# Reading a nanobody interface on a DUF7716 protein

A methionine in one of the target's helices reaches into the binding site, where three side chains of the starting nanobody gathered around it. The target is a DUF7716 domain-containing protein from Burkholderiales, possibly just one domain of it.

Target sequence: MKTYRSVQDLLDELDSLDWDSALFVDHRAWMADPWHAEILLLEGDDELEDVAPGTHLPKIAKSRNMRQLFDMQTFRGIVEFERRRNSTASLADIVFAVNYYREMDDFYDPQD

Starting nanobody: EVQLVESGGGLVQAGGSLRLSCVASGITVSSSYIAWYRQPPGNERDWVATIFLSSIYYADSVKGRFTVSRDNAKNTLYLQMNSLEPEDTATYYCWDLKNDIWGQGTLVTVSS

Predicted starting complex, target first:
Amino acid sequence: MKTYRSVQDLLDELDSLDWDSALFVDHRAWMADPWHAEILLLEGDDELEDVAPGTHLPKIAKSRNMRQLFDMQTFRGIVEFERRRNSTASLADIVFAVNYYREMDDFYDPQD
Amino acid sequence: EVQLVESGGGLVQAGGSLRLSCVASGITVSSSYIAWYRQPPGNERDWVATIFLSSIYYADSVKGRFTVSRDNAKNTLYLQMNSLEPEDTATYYCWDLKNDIWGQGTLVTVSS
Repeated sequence: MKTYRSVQDLLDELDSLDWDSALFVDHRAWMADPWHAEILLLEGDDELEDVAPGTHLPKIAKSRNMRQLFDMQTFRGIVEFERRRNSTASLADIVFAVNYYREMDDFYDPQD
Repeated sequence: EVQLVESGGGLVQAGGSLRLSCVASGITVSSSYIAWYRQPPGNERDWVATIFLSSIYYADSVKGRFTVSRDNAKNTLYLQMNSLEPEDTATYYCWDLKNDIWGQGTLVTVSS
């Protein structure tokens, strides 16, 4: 398991992260300040499948009042799509695209 | 140029109501990620609420008392504040995530 104290620190390591992982946040903290919201990375079956009784939520995420933001495959797909469409994408552009996907279940593309 | 201008602040007695406005230019509020924050005197800026597309999120301290709405024709966001308490005394700001732009703020003072 790993904890990031900023979305920038997560993005700096993104290419080295395990595809078989998922990201968790306190959704209220994320909506309040996505720049500095704590992000929990859980990796592999031993962390992701150690769930609270009657749920699919990992115990460590639940104890921190966190919910899944995305699995790693989806999160990397969102970042890659945004960077491909906007070669100078800022941190703000990436966070916007992440939140857009949360709302629309689709990639952000303003030219559609 | 992106600009946000808050207005509607003032002095109100506890239990009263007040409606704040955030007029936007350079962005379209119906497709923007915009949040209300407040800064109590001598304290850090606190998240109040976020609106993005069809979703609205509130801080626990204001849930049930405050309501965010949009008027797309006026490109304006509103914060309806009911059942005001002295602890709601603060300068209220709107913030646009994509451009990382804050308004200048509007002061709300709730007297006991």

All structures and outcomes here came from computation, and none from experiment. Numbering is sequential along each chain and follows no antibody scheme.

The methionine, target Met31, met binder Tyr33 from CDR1 and Thr50 and Tyr57 from CDR2. The binder's CDR2 also covered target Phe96 to Met104, while CDR3 lay near target Trp35 and Asp93. Every substitution was made in the binder, and each design was compared with the running best, initially the starting nanobody.

## Serine 55 to aspartate

Ser55, in CDR2, hydrogen-bonded to target Glu103. With aspartate there, the design ranked worse, and no reliable binding arrangement emerged. Two neighbouring carboxylates may have repelled each other, at least in this sequence context.

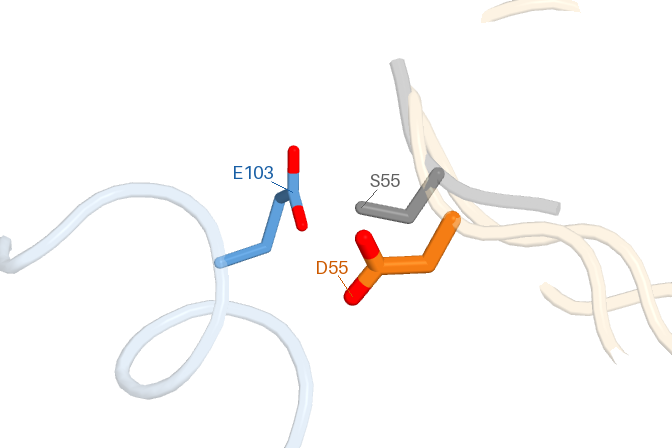
Serine 55 to aspartate beside target Glu103, with the old side chain gray, the new one orange and target residues blue. Dashes in these pictures mark polar contacts in a single prediction; the text counts only contacts that most of the models share.

## Tyrosine 33 to tryptophan and leucine 97 to phenylalanine

Tyr33 touched target Met31 and Asn99 and hydrogen-bonded to the Met31 backbone. Leu97, in CDR3, rested against target Trp35, Val95 and Phe96. Predicted affinity rose sharply, making this the running best.

Trp33 kept its predecessor's contacts and added target Trp30, Pro34 and Val95. Phe97 gave up target Phe96 but reached Pro34 and Ala92. The larger rings probably filled this nonpolar patch more completely, though their separate contributions are unknown.

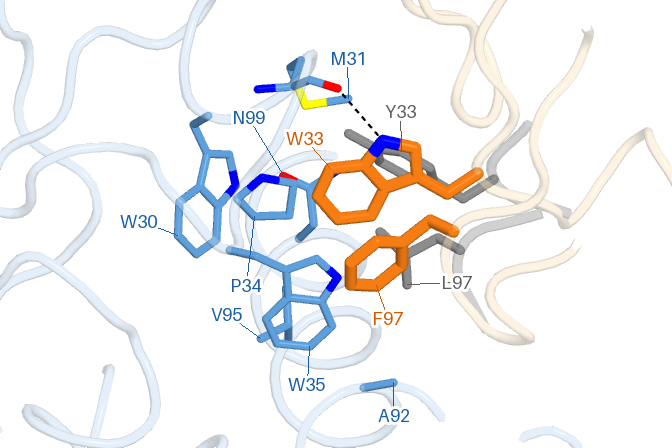
Tyrosine 33 to tryptophan and leucine 97 to phenylalanine, among target Trp30, Met31, Pro34, Trp35 and Val95.

## Serine 54 to threonine and phenylalanine 97 to tryptophan

In the running best, Ser54 hydrogen-bonded to target Glu103, and Phe97 touched target Pro34, Trp35, Ala92 and Val95. The design ranked about the same and was set aside. Trp97 added target Phe96, while Thr54 made no lasting contact. The gain and loss may have cancelled, or both may have been small.

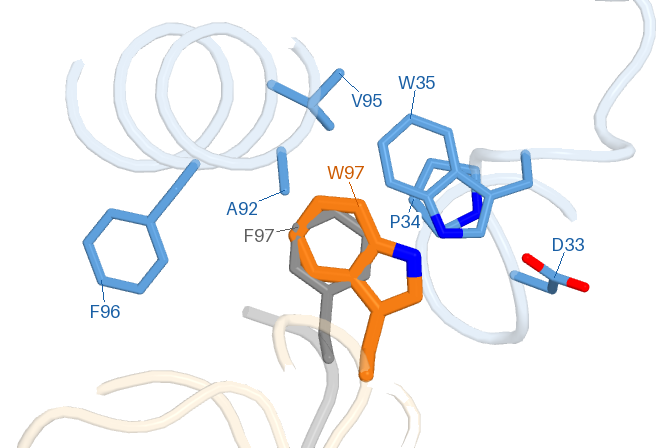
Phenylalanine 97 to tryptophan, with target Pro34, Trp35, Val95 and Phe96.

## Phenylalanine 52 to histidine and alanine 59 to glutamate

Phe52, in CDR2, spanned target Met31, Phe96, Asn99, Tyr100 and Glu103, whereas Ala59 only grazed target Arg28. This pair gave a far poorer predicted binder. His52 retained just target Asn99, now with a hydrogen bond, and Glu59 found no stable partner. Lost ring contacts are a plausible cause, although two residues changed together.

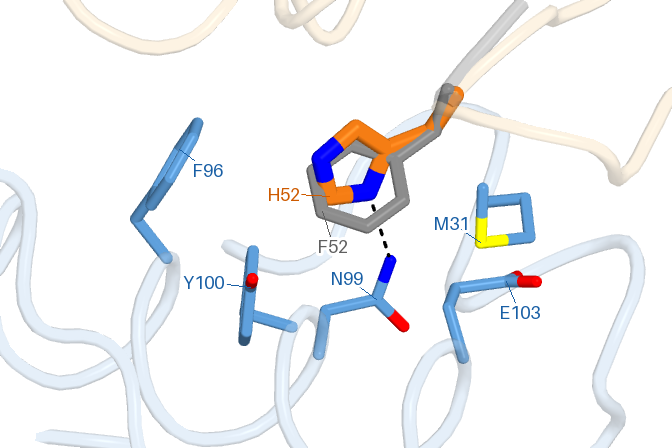
Phenylalanine 52 to histidine, with target Phe96, Asn99 and Tyr100.

## Phenylalanine 52 to proline and lysine 98 to arginine

Phe52 made those five contacts, and Lys98, in CDR3, formed a salt bridge with target Asp93. Predicted affinity fell steeply, and the nanobody could not be placed with confidence. Arginine preserves the charge, so suspicion falls on proline, which removes the aromatic ring and constrains the backbone.

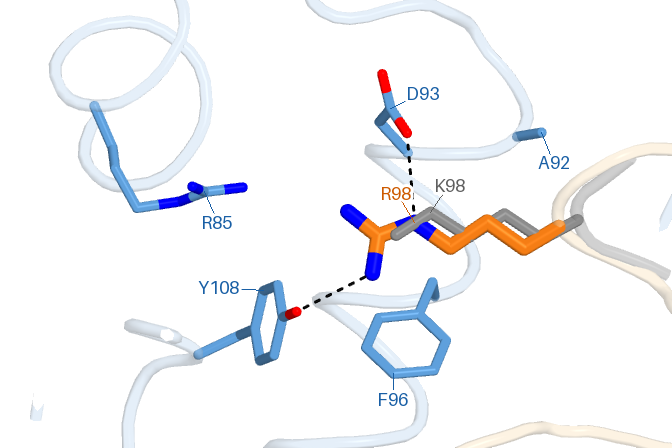
Lysine 98 to arginine, near target Asp93, Phe96 and Tyr108.

## Serine 32 to proline

Ser32, in CDR1, brushed target Phe96. The proline design ranked worse. Pro32 sat more firmly against that phenylalanine, but binder Trp33 lost target Trp30 and its hydrogen bond to the Met31 backbone, and binder Thr50 lost its nonpolar contact with Met31. Proline probably shifted the loop at its neighbours' expense.

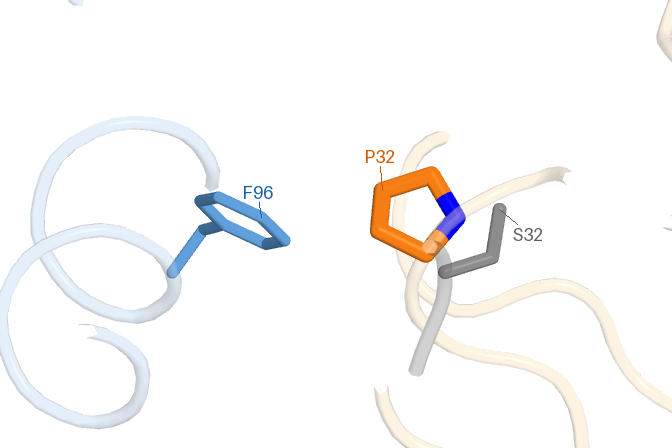
Serine 32 to proline, beside target Phe96.

## Threonine 50 to isoleucine and tyrosine 58 to arginine

Thr50 touched target Met31 and hydrogen-bonded to its backbone, while the backbone of Tyr58 bonded to target Arg28. The result was a much poorer predicted binder with an uncertain binding position. Isoleucine lacks the hydroxyl for the first bond, and Arg58 could bring positive charge near target Arg28. Either may have hurt.

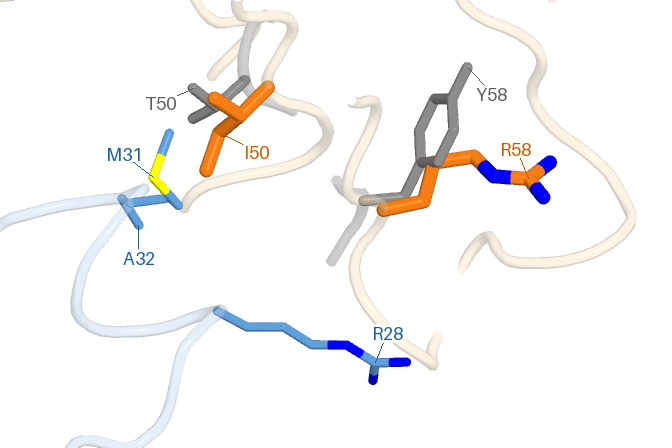
Threonine 50 to isoleucine and tyrosine 58 to arginine, with target Arg28, Met31 and Ala32.

## Phenylalanine 97 to tryptophan and lysine 98 to tyrosine

Phe97 occupied the patch around target Trp35, and Lys98 paired with target Asp93. Predicted affinity was essentially unchanged, so the running best stood. Trp97 again added target Phe96. Tyr98 hydrogen-bonded to target Asp93 and lay against Ala92 and Phe96, suggesting that such contacts could make up for a salt bridge.

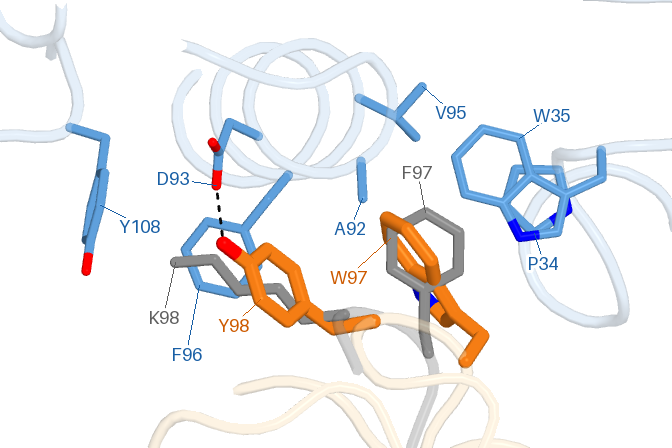
Phenylalanine 97 to tryptophan and lysine 98 to tyrosine, with target Trp35, Ala92, Asp93 and Phe96.

## Serine 55 to aspartate and lysine 98 to arginine

Ser55 bonded to target Glu103, and Lys98 to target Asp93. This design ranked better and became the running best.

Arg98 kept the salt bridge, touched target Phe96 and Tyr108, and hydrogen-bonded to Tyr108, despite approaching the positive Arg85. Asp55 sat against the like-charged target Glu103. Arginine's broad, flat end group seems the likelier benefit, since Asp55 alone had ranked worse. That test used a different background, however, and Arg98 was never tried alone.

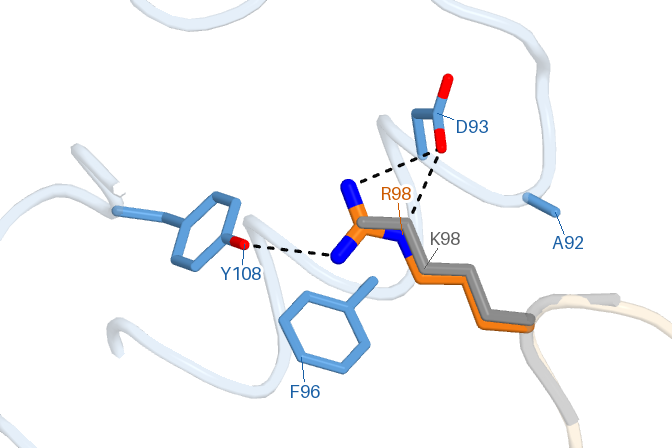
Lysine 98 to arginine, with target Ala92, Asp93, Phe96 and Tyr108.

## Tryptophan 33 to methionine and aspartate 55 to methionine

Trp33 touched target Trp30, Met31, Pro34, Val95, Phe96 and Asn99 and bonded to the Met31 backbone. Asp55 adjoined target Glu103. Predicted affinity dropped heavily, leaving no dependable model of the complex. Methionine has neither tryptophan's broad face nor its hydrogen-bond donor, which points to position 33 without clearing position 55.

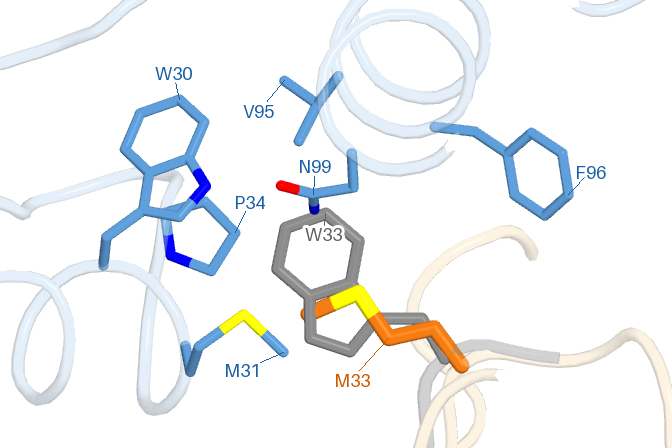
Tryptophan 33 to methionine, among target Trp30, Met31, Pro34 and Val95.

## Phenylalanine 52 to histidine

Phe52 still bridged target Met31 and the helix from Phe96 to Glu103. Histidine, this time on its own, ranked far worse. His52 hydrogen-bonded to target Asn99 and Glu103 but lost Met31, Phe96 and Tyr100. Even a new salt bridge from binder Asp55 to target Arg102 did not compensate. Nonpolar contact apparently mattered more here than added polar bonds.

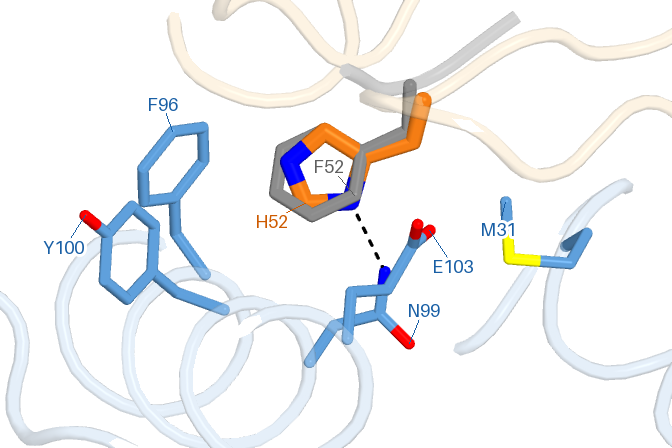
Phenylalanine 52 to histidine, with target Met31, Phe96, Asn99, Tyr100 and Glu103.

## Aspartate 55 to asparagine and phenylalanine 97 to tryptophan

Asp55 lay close to target Glu103, and Phe97 sat in the target's Trp35 patch. Together the substitutions made a poorer predicted binder. Asn55 replaced the like-charge encounter with a hydrogen bond, and Trp97 reached target Phe96, so these contacts do not explain the decline. Losses elsewhere might: binder Arg98 gave up its bond to target Tyr108, and binder Trp33 no longer met target Phe96.

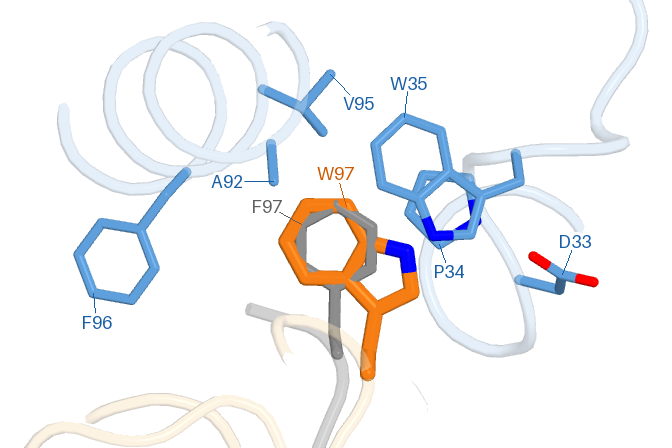
Phenylalanine 97 to tryptophan, with target Pro34, Trp35, Ala92 and Phe96.

## Phenylalanine 52 to glutamine and tyrosine 57 to histidine

Phe52 covered the helix around target Tyr100, and Tyr57 leaned on target Arg28 and Met31. The design ranked far worse, with no trustworthy placement on the target. Losing Phe52 could have been enough, given the histidine result there, so little can be said about His57.

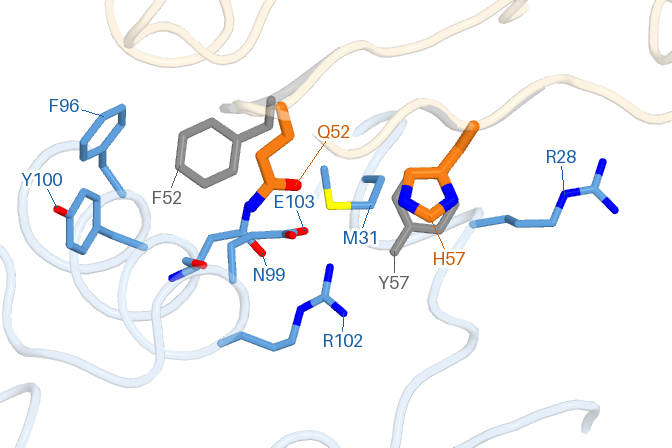
Phenylalanine 52 to glutamine and tyrosine 57 to histidine, laid onto the earlier design's pose near target Arg28, Met31 and Tyr100.

## Tyrosine 57 to arginine

Tyr57 contacted target Arg28 and Met31. With arginine, predicted affinity fell a long way. Arg57 kept only Met31, and binder Trp33, Phe52 and Phe97 each lost a contact. A positive charge was probably unwelcome near target Arg28 and Arg102.

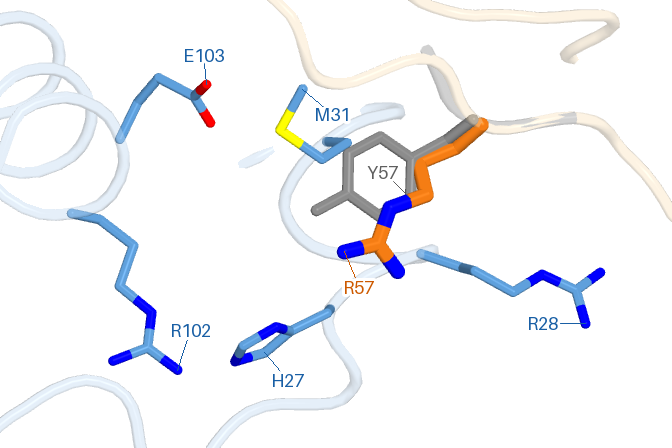
Tyrosine 57 to arginine, near target Arg28, Met31 and Arg102.

## Tyrosine 57 to methionine and phenylalanine 97 to aspartate

Tyr57 lay against target Arg28 and Met31, and Phe97 against target Pro34, Trp35, Ala92 and Val95. The combination ranked far worse, and its binding mode was unresolved. Burying a carboxylate among nonpolar side chains is costly, making Asp97 the likelier cause, though it was not isolated.

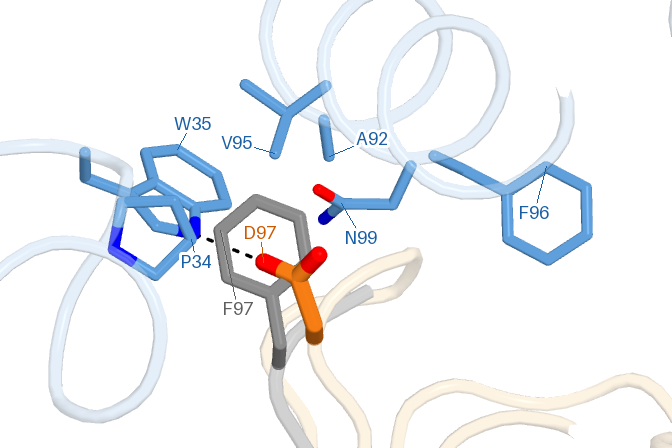
Phenylalanine 97 to aspartate, among target Pro34, Trp35, Ala92 and Val95.

## Tyrosine 57 to valine

Tyr57 again started in contact with target Arg28 and Met31. Valine gave a better predicted binder, which became the running best. Val57 kept both contacts, although binder Phe52 lost target Met31. Binder Asp55 now touched Met31, hydrogen-bonded to target His27 and formed a salt bridge with target Arg102. A compact, uncharged side chain may have left Asp55 room to reach these partners.

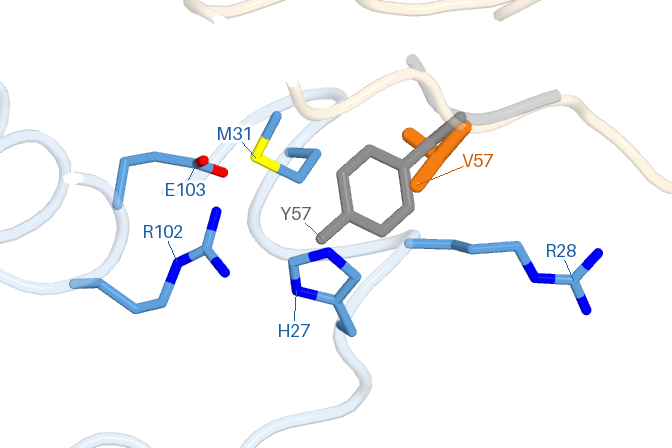
Tyrosine 57 to valine, with target His27, Arg28, Met31 and Arg102.

## Tryptophan 95 to tyrosine

Binder Trp95, in CDR3, made only glancing contact with target Ala32 and Asp33. Tyrosine there sent predicted affinity sharply down. Tyr95 just skimmed target Trp35, binder Trp47 and Val57 lost target Arg28, and binder Phe97 traded target Ala92 for Ala32. Direct contacts hardly explain so large a fall, so the tryptophan may have supported the shape of the binding face.

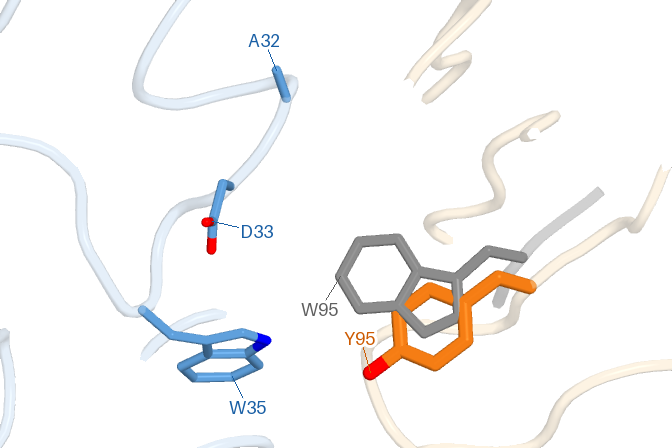
Tryptophan 95 to tyrosine, near target Ala32, Asp33 and Trp35.

## Threonine 50 to phenylalanine and phenylalanine 52 to asparagine

Thr50 bonded to the backbone of target Met31, and Phe52 touched target Phe96, Asn99, Tyr100 and Glu103. The design ranked far worse and yielded no credible complex. Phe50 would remove a hydroxyl and add bulk, while Asn52 would leave aromatic surface uncovered. Both probably carried a cost.

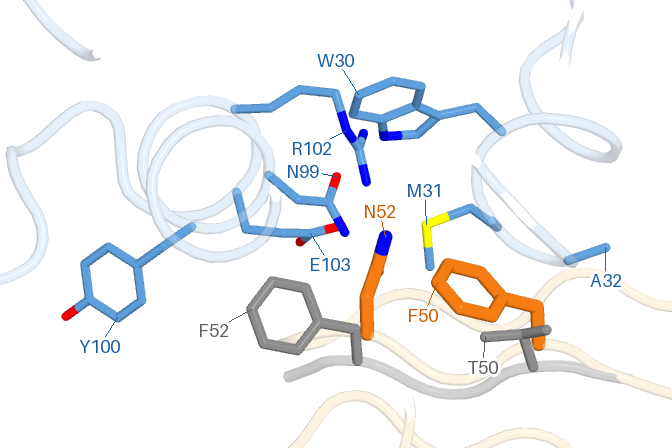
Threonine 50 to phenylalanine and phenylalanine 52 to asparagine, laid onto the earlier design's pose near target Met31, Asn99 and Tyr100.

## What this target wants from a binder

The best design carried tyrosine 33 to tryptophan, serine 55 to aspartate, tyrosine 57 to valine, leucine 97 to phenylalanine and lysine 98 to arginine. It ranked far better than the start, with a confidently predicted interface.

Final nanobody: EVQLVESGGGLVQAGGSLRLSCVASGITVSSSWIAWYRQPPGNERDWVATIFLSDIVYADSVKGRFTVSRDNAKNTLYLQMNSLEPEDTATYYCWDFRNDIWGQGTLVTVSS

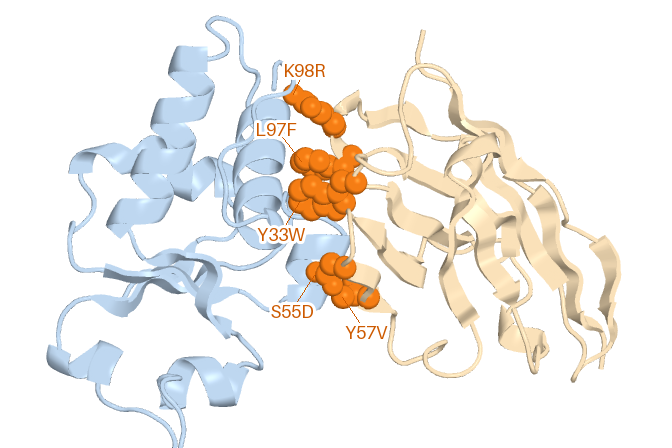
The final complex, with the target pale blue, the binder pale orange and side chains that differ from the start as orange spheres.

The predictions favor aromatic side chains over the target's nonpolar surfaces: binder Trp33 between target Met31 and Val95, Phe52 across target Phe96 and Tyr100, and Phe97 beside target Pro34 and Trp35. Tryptophan at 97 brought no evident gain. They also favor keeping binder Trp95, despite its slight contact, and probably Thr50, whose hydroxyl meets the target's Met31 backbone.

Around that core, the predictions favor compact, nonpolar valine at binder position 57 and arginine at 98, facing target Asp93 and Tyr108. Aspartate at 55 depended on context, finding target His27 and Arg102 alongside Val57. The choices to avoid are polar residues at 52, arginine at 57, proline at 32 and, less certainly, a negative charge at 97.